The nanobody covered a mostly helical face of bacteriohemerythrin from Chloroflexota, where aromatic side chains lie among acidic and basic ones, bordered by a loop near the N-terminus and another between helices. All structures and outcomes here were computed, with binding judged from scores of predicted interfaces rather than from experiments.

Target sequence: MYTPKELLWRDEMTTGVVELDAQHKYLIDFFNDLGYSIKRKFDPVDISKVLKVMKYYAEWHFHQEEECMLRYHCPVAEKNIKAHAVFMDKFIEYQREYEQSGGSVDLAVRIHKELSDWIMNHIMVVDTELSLYAQ

Starting nanobody: QVQLVESGGGLVQAGDSLRLSCAASGRTSSIRRLGWFRQAPGKERERVASINLLAGIIDYADSVKGRFTISRDNAKRTLYLQMNTLKPEDTAVYYCAAHVSLDTDYWGQGTQVTVSS

This is the structural model for those sequences.
């Protein structure tokens, strides 16, 4: 059975934009806190609250990043906006499913894995393109 | 490394109040959650109250809502649990805990709270 795994910041994830790098580290901290709450079997209400705050933070962060990529004329800016929208739609769907399930542990584990895998790959592959343009 | 030291436990009567303190030292800037847990004899350790510093959320177990208040004094690096209207069912060893990451947490040695009828 899959258990939440700790996410680690790696220097290869650096965008070179100080504010965005700090925000990415904070997102990683959020996913690790979510994983901890699942591993320790916190009440579904507690986990739902964490998911809600994570959703608002991710939405805010994505907006900051999209503005930054447009400002620096990063070629992946439009791709990034589209990817963020797809992720946010999925996040909202998962949040609703979790609440409707009454706090299914199996669903919480899946949510953690899928969203954290996506965010780590997205940062590594897409967001780091900023390092070529943010000078 | 984080060190946690609880104090303030004791023997009290039902209906009384008690305030627990937890002094934190070491690398406290890495702490993401702070909380109080308790364990009665023969029972599993349960969460009593917690502060999620990342999300800005304070949560309480249903059994203590309205009676217990968790708070923090950052200048003193101290976590508090104000326990009002104590009941015999609150009898337990109370632990302070600090959670740094998914696999890393720190615990105090515990302080005994005994509530007599």
């Amino acid at each position: 059975m899959y258990t939440p795994k700790e996410l680690l910041w790696r220097d290869e994830m650096t965008t070179g934009v100080v504010e965005l790098d700090a925000q990415h580290k904070y997102l990683i901290d959020f996913f690790n806190d979510l994983g901890y709450s699942i591993k320790r079997k916190f009440d579904p209400v507690d986990i739902s609250k964490v998911l809600k705050v994570m959703k608002y933070y991710a939405e805010w962060h994505f907006h900051q990043e999209e503005e930054c990529m447009l400002r620096y004329h990063c070629p992946v800016a439009e791709k990034n906006i589209k990817a963020h929208a797809v992720f946010m739609d999925k996040f909202i769907e998962y949040q609703r499913e979790y609440e409707q399930s009454g706090g299914s542990v199996d669903l919480a584990v899946r949510i953690h894995k899928e969203l954290s895998d996506w965010i780590m790959n997205h940062i590594m592959v897409v967001d780091t393109e900023l390092s070529l343009y943010a000078q | 490394q984080v060190q946690l030291v609880e104090s303030g436990g004791g023997l009290v009567q039902a209906g009384d109040s008690l305030r627990l303190s937890c002094a934190a030292s070491g690398r406290t800037s890495s702490i993401r959650r702070l909380g109080w847990f308790r364990q009665a004899p023969g029972k599993e350790r349960e969460r009593v109250a917690s502060i999620n510093l990342l999300a800005g959320i304070i949560d309480y177990a249903d059994s203590v809502k309205g009676r217990f208040t968790i708070s923090r004094d950052n200048a003193k690096r101290t976590l508090y649990l104000q326990m009002n209207t104590l009941k015999p069912e609150d009898t337990a060893v109370y632990y302070c805990a600090a959670h740094v990451s998914l696999d890393t947490d720190y615990w105090g040695q515990g302080t005994q709270v005994t509530v007599s009828s």

Residues are numbered sequentially along each chain, not by an antibody scheme.

## Mutant 1: R32Y

In the starting design, Arg32 of CDR1 formed a salt bridge with target Asp29. With tyrosine there, predicted affinity was far lower. No reliable binding pose emerged, perhaps because a neutral ring could not replace the charge pairing.

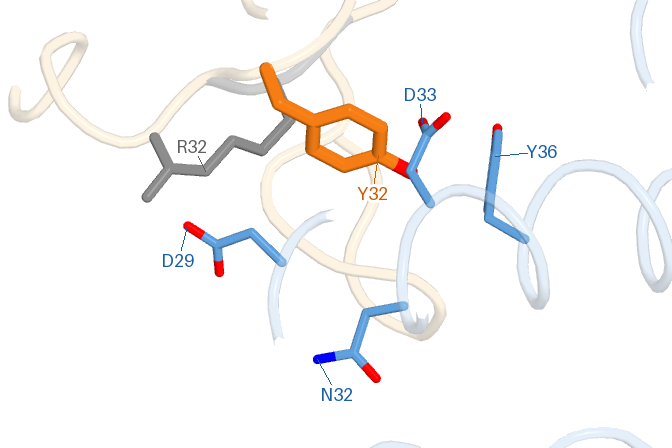
R32Y overlaid on the earlier pose near target Asp29 and Tyr36, with the old side chain gray, the new one orange and target residues blue. Throughout, dashed lines are the polar contacts of just the one model drawn; the text goes by what most predictions agree on, which may be fewer bonds.

## Mutant 2: S101M

Ser101 in CDR3 hydrogen-bonded to target Glu6. The methionine mutant was far inferior by the score, and its placement was uncertain. Methionine is longer and lacks a hydroxyl, so the site may have needed a small hydrogen-bond donor.

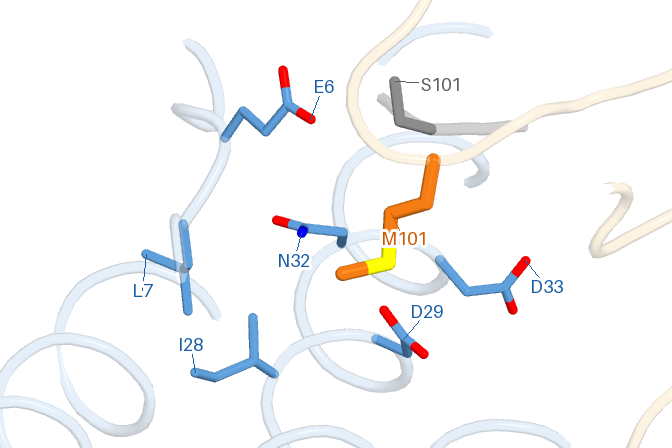
S101M laid onto the earlier pose, with target Glu6, Asp29 and Asn32.

## Mutant 3: D105W

Asp105, also in CDR3, hydrogen-bonded to target Tyr36 and paired with target Arg40. Substituting tryptophan made predicted affinity much lower. The complex could not be modelled with confidence; trading an acid for a bulky ring probably left that arginine without a partner.

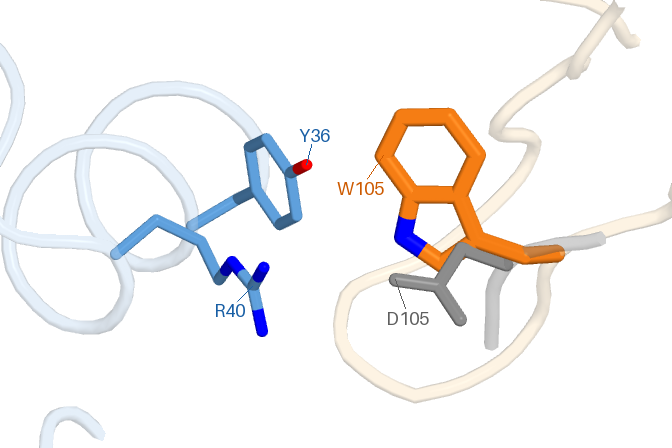
D105W beside target Tyr36 and Arg40.

## Mutant 4: L54Y

Leu54 in CDR2 lay against target Tyr26, Asp29, Phe30 and Asp33, with a backbone hydrogen bond to Tyr26. Tyrosine proved far inferior by the score. No dependable pose resulted, and its hydroxyl-tipped ring may have been too long or polar for this patch.

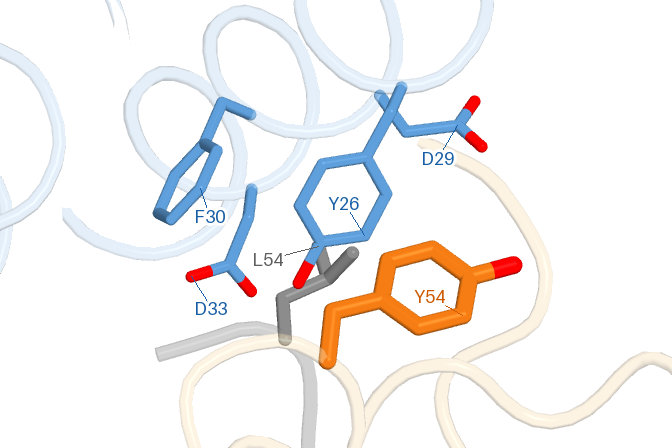
L54Y among target Tyr26, Asp29, Phe30 and Asp33.

## Mutant 5: A55S, I57V, S101N

The binder's Ala55 touched target Val53, Ile57 rested on target Lys49, and Ser101 bonded to target Glu6. Replacing them together gave far lower predicted affinity. The pose was unresolved, and either reduced nonpolar packing in CDR2 or the loss of serine could have been responsible.

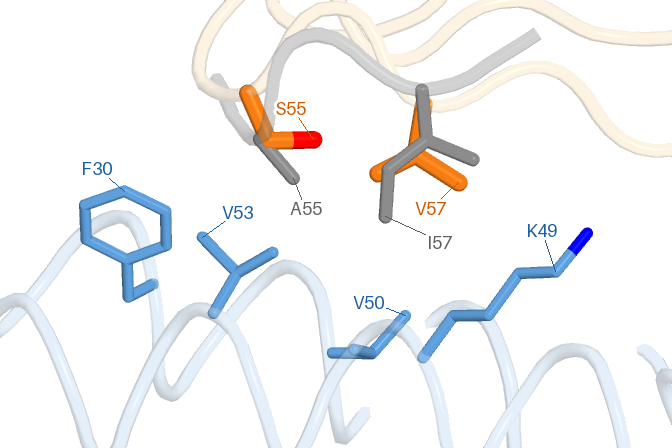
I57V and A55S near target Phe30, Lys49, Val50 and Val53.

## Mutant 6: R32Y, N52K, L54G

These substitutions replaced the binder's Arg32, paired with target Asp29; Asn52, hydrogen-bonded to target Asp33; and Leu54, seated by target Tyr26 and Phe30. By the score, the combination was greatly inferior. It had no trustworthy pose. R32Y had been damaging alone, so the lysine's effect could not be separated out.

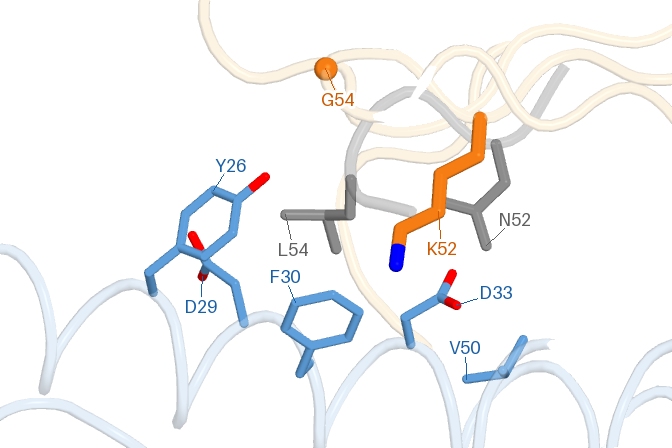
L54G and N52K overlaid on the earlier pose, with target Tyr26, Phe30 and Asp33.

## Mutant 7: L102N

Leu102 in CDR3 packed against target Pro4, Lys5, Glu6 and Gly35. Asparagine left predicted affinity essentially unchanged, and the starting design remained the best design so far. Asn102 only grazed the target, while binder Ile57 gained contact with target Val50. Leucine's packing had apparently contributed little, or its loss was offset.

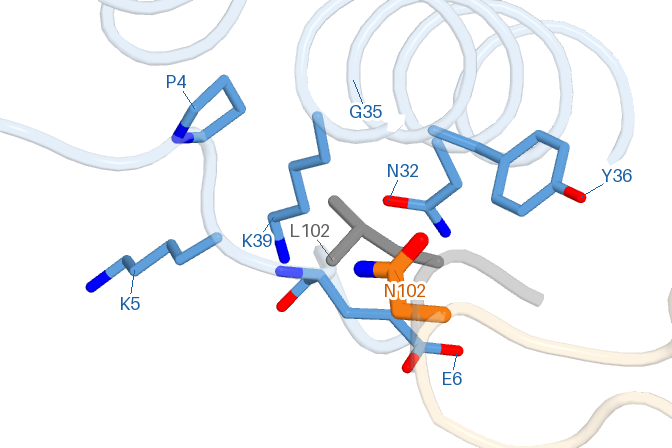
L102N near target Pro4, Lys5, Glu6 and Gly35.

## Mutant 8: L54G

This substitution, now alone, removed the binder side chain lying on target Tyr26, Asp29, Phe30 and Asp33. Predicted affinity was much lower. No convincing pose was found, suggesting that CDR2 relied on a nonpolar anchor here, although glycine could also have loosened the loop.

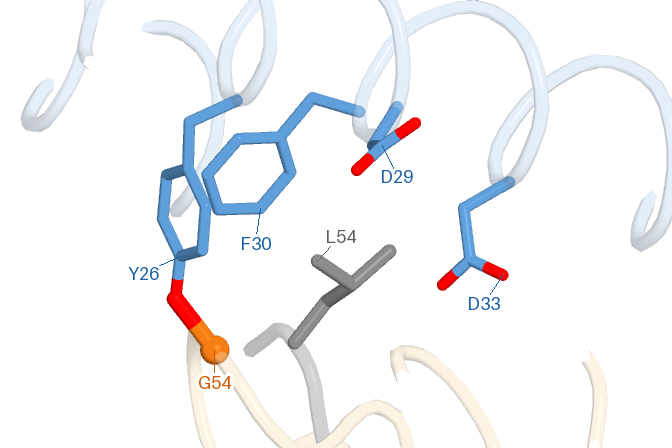
L54G with target Tyr26, Asp29, Phe30 and Asp33.

## Mutant 9: R33Y

Arg33 in CDR1 formed a salt bridge with target Asp33 and leaned on target Tyr36 and Phe42. The tyrosine mutant was inferior by the score. Its pose was uncertain; with the rest of the binder unchanged, there may have been nothing to compensate for the missing salt bridge.

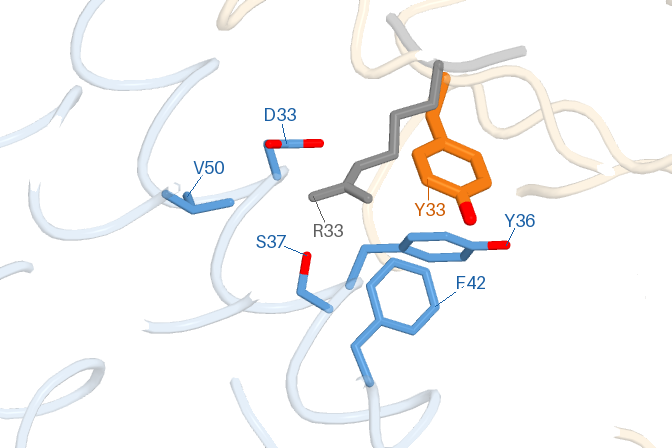
R33Y near target Asp33, Tyr36 and Phe42.

## Mutant 10: L53V, A55T, I57D

In CDR2, Leu53 brushed target Tyr26, Ala55 touched target Val53, and Ile57 lay on target Lys49. With all three replaced, predicted affinity was lower.

Binder Val53 made no consistent contact, while Thr55 kept alanine's. Asp57 paired with target Lys49 but also approached the like-charged target Asp46. Framework Arg47 lost target Phe42 and Asp46, and Leu54 lost its backbone bond. Repulsion and these losses may have outweighed the gains, which included new bonds from binder Arg33 to target Ser37 and Asp46.

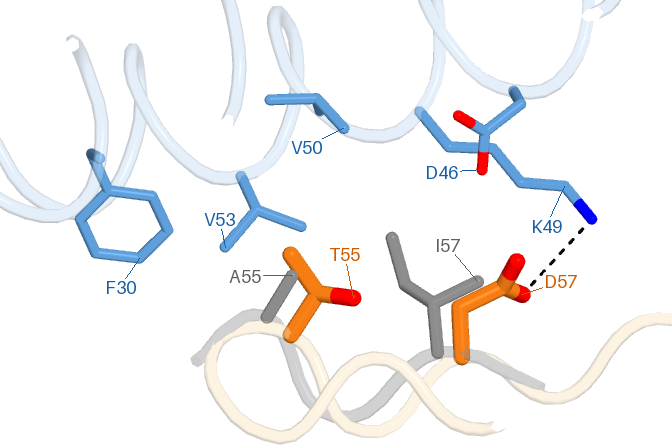
I57D and A55T beside target Asp46, Lys49 and Val53.

## Mutant 11: L102F

Phenylalanine replaced the CDR3 leucine that touched target Pro4, Lys5, Glu6 and Gly35. Predicted affinity was higher, making this the best design so far.

Phe102 retained those contacts and reached target Asn32 and Lys39. Binder Asp103 no longer sat close to target Glu6, and binder Arg33 gained a salt bridge with target Asp46, though some packing elsewhere was lost. Since asparagine had been tolerated, the ring probably added useful coverage at a forgiving site.

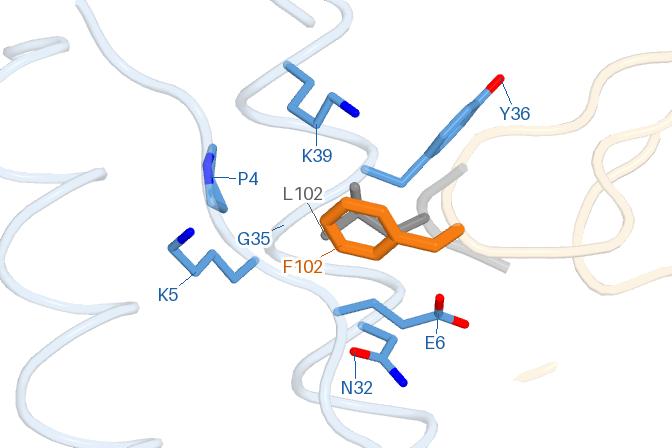
L102F among target Pro4, Lys5, Glu6, Asn32, Gly35 and Lys39.

## Mutant 12: R33Y, H99D, D105E

In the Phe102 design, binder Arg33 paired with target Asp33 and Asp46 and touched Tyr36 and Phe42. Binder His99 lay on target Tyr36, while Asp105 engaged target Tyr36 and Arg40. The triple mutant was far superior by the score and became the best design so far.

The pose shifted. Tyr33 packed on target Tyr36, Arg40 and Phe42, and both Asp99 and Glu105 formed salt bridges with target Lys39 and Arg40. Binder Arg32 and Phe37 met target Tyr36 and Arg40, respectively, and framework Arg47 paired with target Asp43. Binder Asn52 lost its bond to target Asp33, as did Leu54 to Tyr26.

Acids facing this basic pair, with a neutral ring replacing a nearby arginine, plausibly improved the charge match. No single substitution could be credited, and R33Y's earlier result suggested that its effect depended on its neighbours.

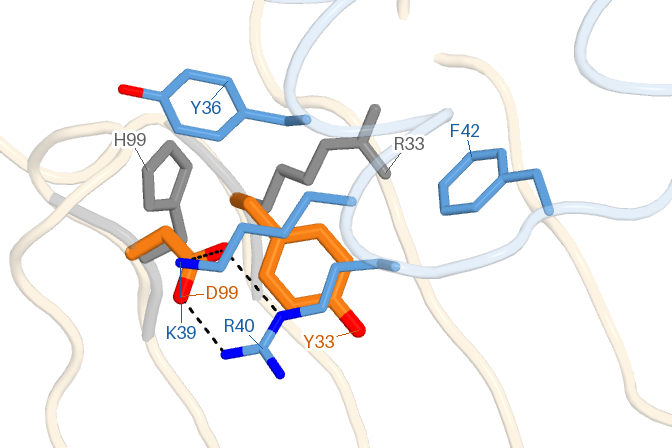
R33Y and H99D, with the old binder laid onto the new pose, near target Tyr36, Lys39, Arg40 and Phe42.

## Mutant 13: S29D

Ser29 in CDR1 had no persistent contact with the target. Aspartate was about equivalent by the score and was not kept. It made no steady contact either, so the added charge was probably too distant to matter.

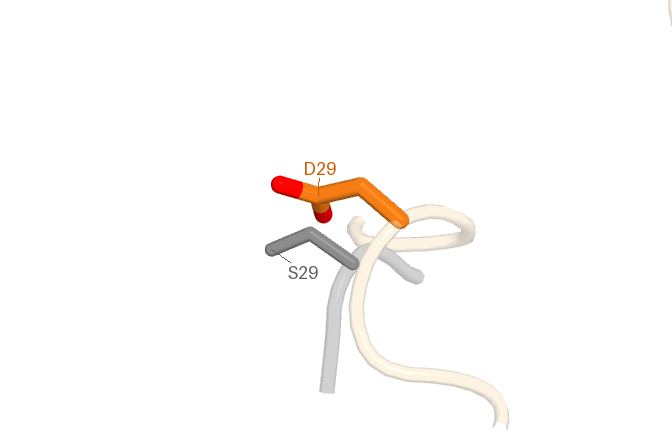
S29D, with no target residue close enough to be drawn.

## Mutant 14: L54F

In the shifted pose, binder Leu54 touched target Asp29 and Phe30, and its backbone bonded to target Asp33. Predicted affinity hardly changed with phenylalanine, so leucine stayed. The ring added target Tyr26, and binder Ala55 met target Asp33, without evident benefit. Tyrosine had been tested in the earlier pose, so its hydroxyl need not explain the contrast.

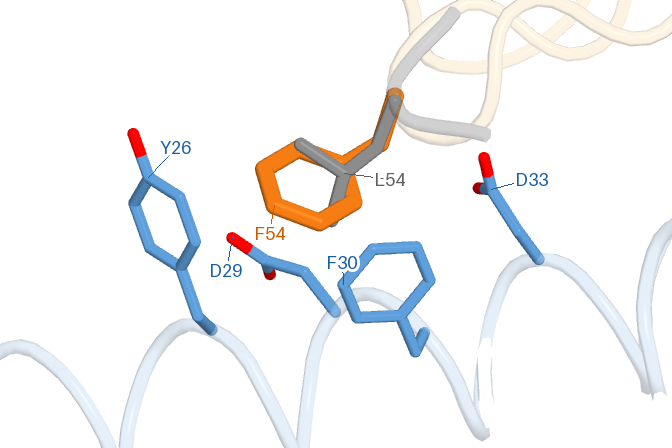
L54F against target Tyr26, Asp29, Phe30 and Asp33.

## Mutant 15: L54I

Isoleucine replaced the same leucine, which lay on target Asp29 and Phe30 and bonded through its backbone to target Asp33. This mutant was superior by the score and took over as the best design so far.

Ile54 kept those interactions and added packing on target Tyr26 and Asp33, while binder Phe102 gained a backbone bond to target Tyr36. Phenylalanine had also reached Tyr26, so the advantage more likely came from how isoleucine's compact, branched shape fitted.

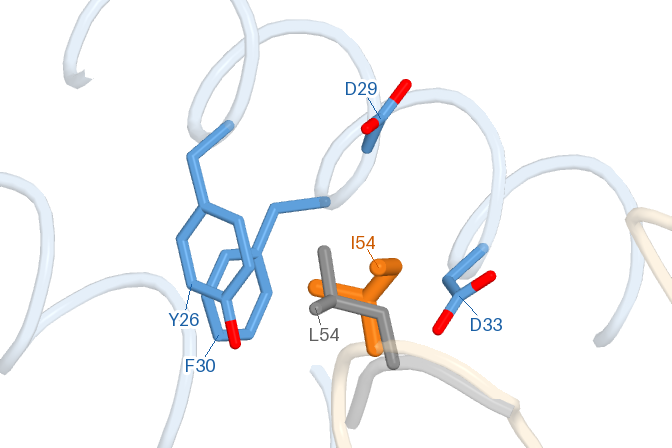
L54I against target Tyr26, Asp29, Phe30 and Asp33.

## Mutant 16: N52Y

Binder Asn52 now packed on target Asp33 and Phe42 and hydrogen-bonded to target Ser37. With tyrosine, predicted affinity was far lower, and the substitution was discarded.

Tyr52 kept that packing and bonded to the backbone of target Tyr36 and Ser37. However, binder Tyr33 lost target Tyr36, Ile54 lost its backbone bond, and Ile57 lost target Asp46. The larger ring seemed to make its contacts by displacing its neighbours.

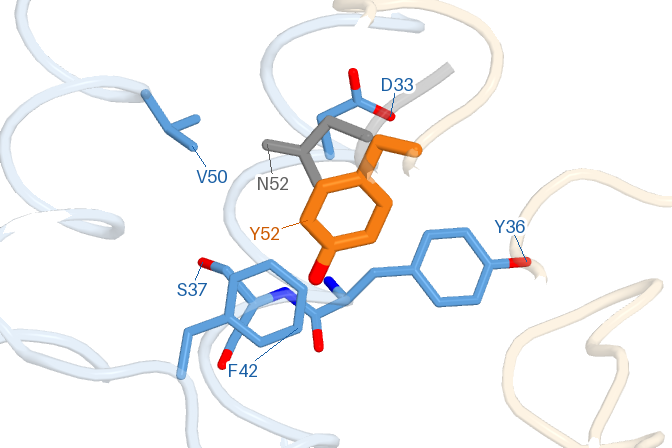
N52Y near target Asp33, Tyr36, Ser37 and Phe42.

## The resulting design

Mutant 15 was the best overall, carrying R33Y, L54I, H99D, L102F and D105E. Its predicted affinity was far higher than the starting design's, and its interface was modelled with confidence.

Final nanobody: QVQLVESGGGLVQAGDSLRLSCAASGRTSSIRYLGWFRQAPGKERERVASINLIAGIIDYADSVKGRFTISRDNAKRTLYLQMNTLKPEDTAVYYCAADVSFDTEYWGQGTQVTVSS

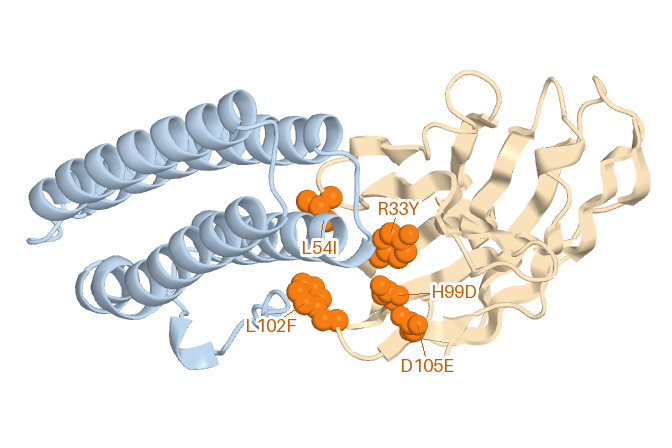
The final complex, with the target pale blue, the binder pale orange and side chains that differ from the start as orange spheres.

The predictions favored acids at binder positions 99 and 105, facing target Lys39 and Arg40, together with tyrosine at 33 against target Tyr36 and Arg40. They also favored a compact hydrophobic residue at 54, by target Tyr26 and Phe30, and phenylalanine at 102, by the target's N-terminal loop. Binder Asn52 supplied a small polar link to target Ser37, and framework Arg47 and Lys65 complemented target Asp43.

The predictions argued against bulky side chains at binder positions 52 and 105, glycine at 54, and R33Y on its own. In the starting pose, they also disfavored tyrosine at 32 or 54, methionine at 101 and, less certainly, an acid at 57 beside target Asp46.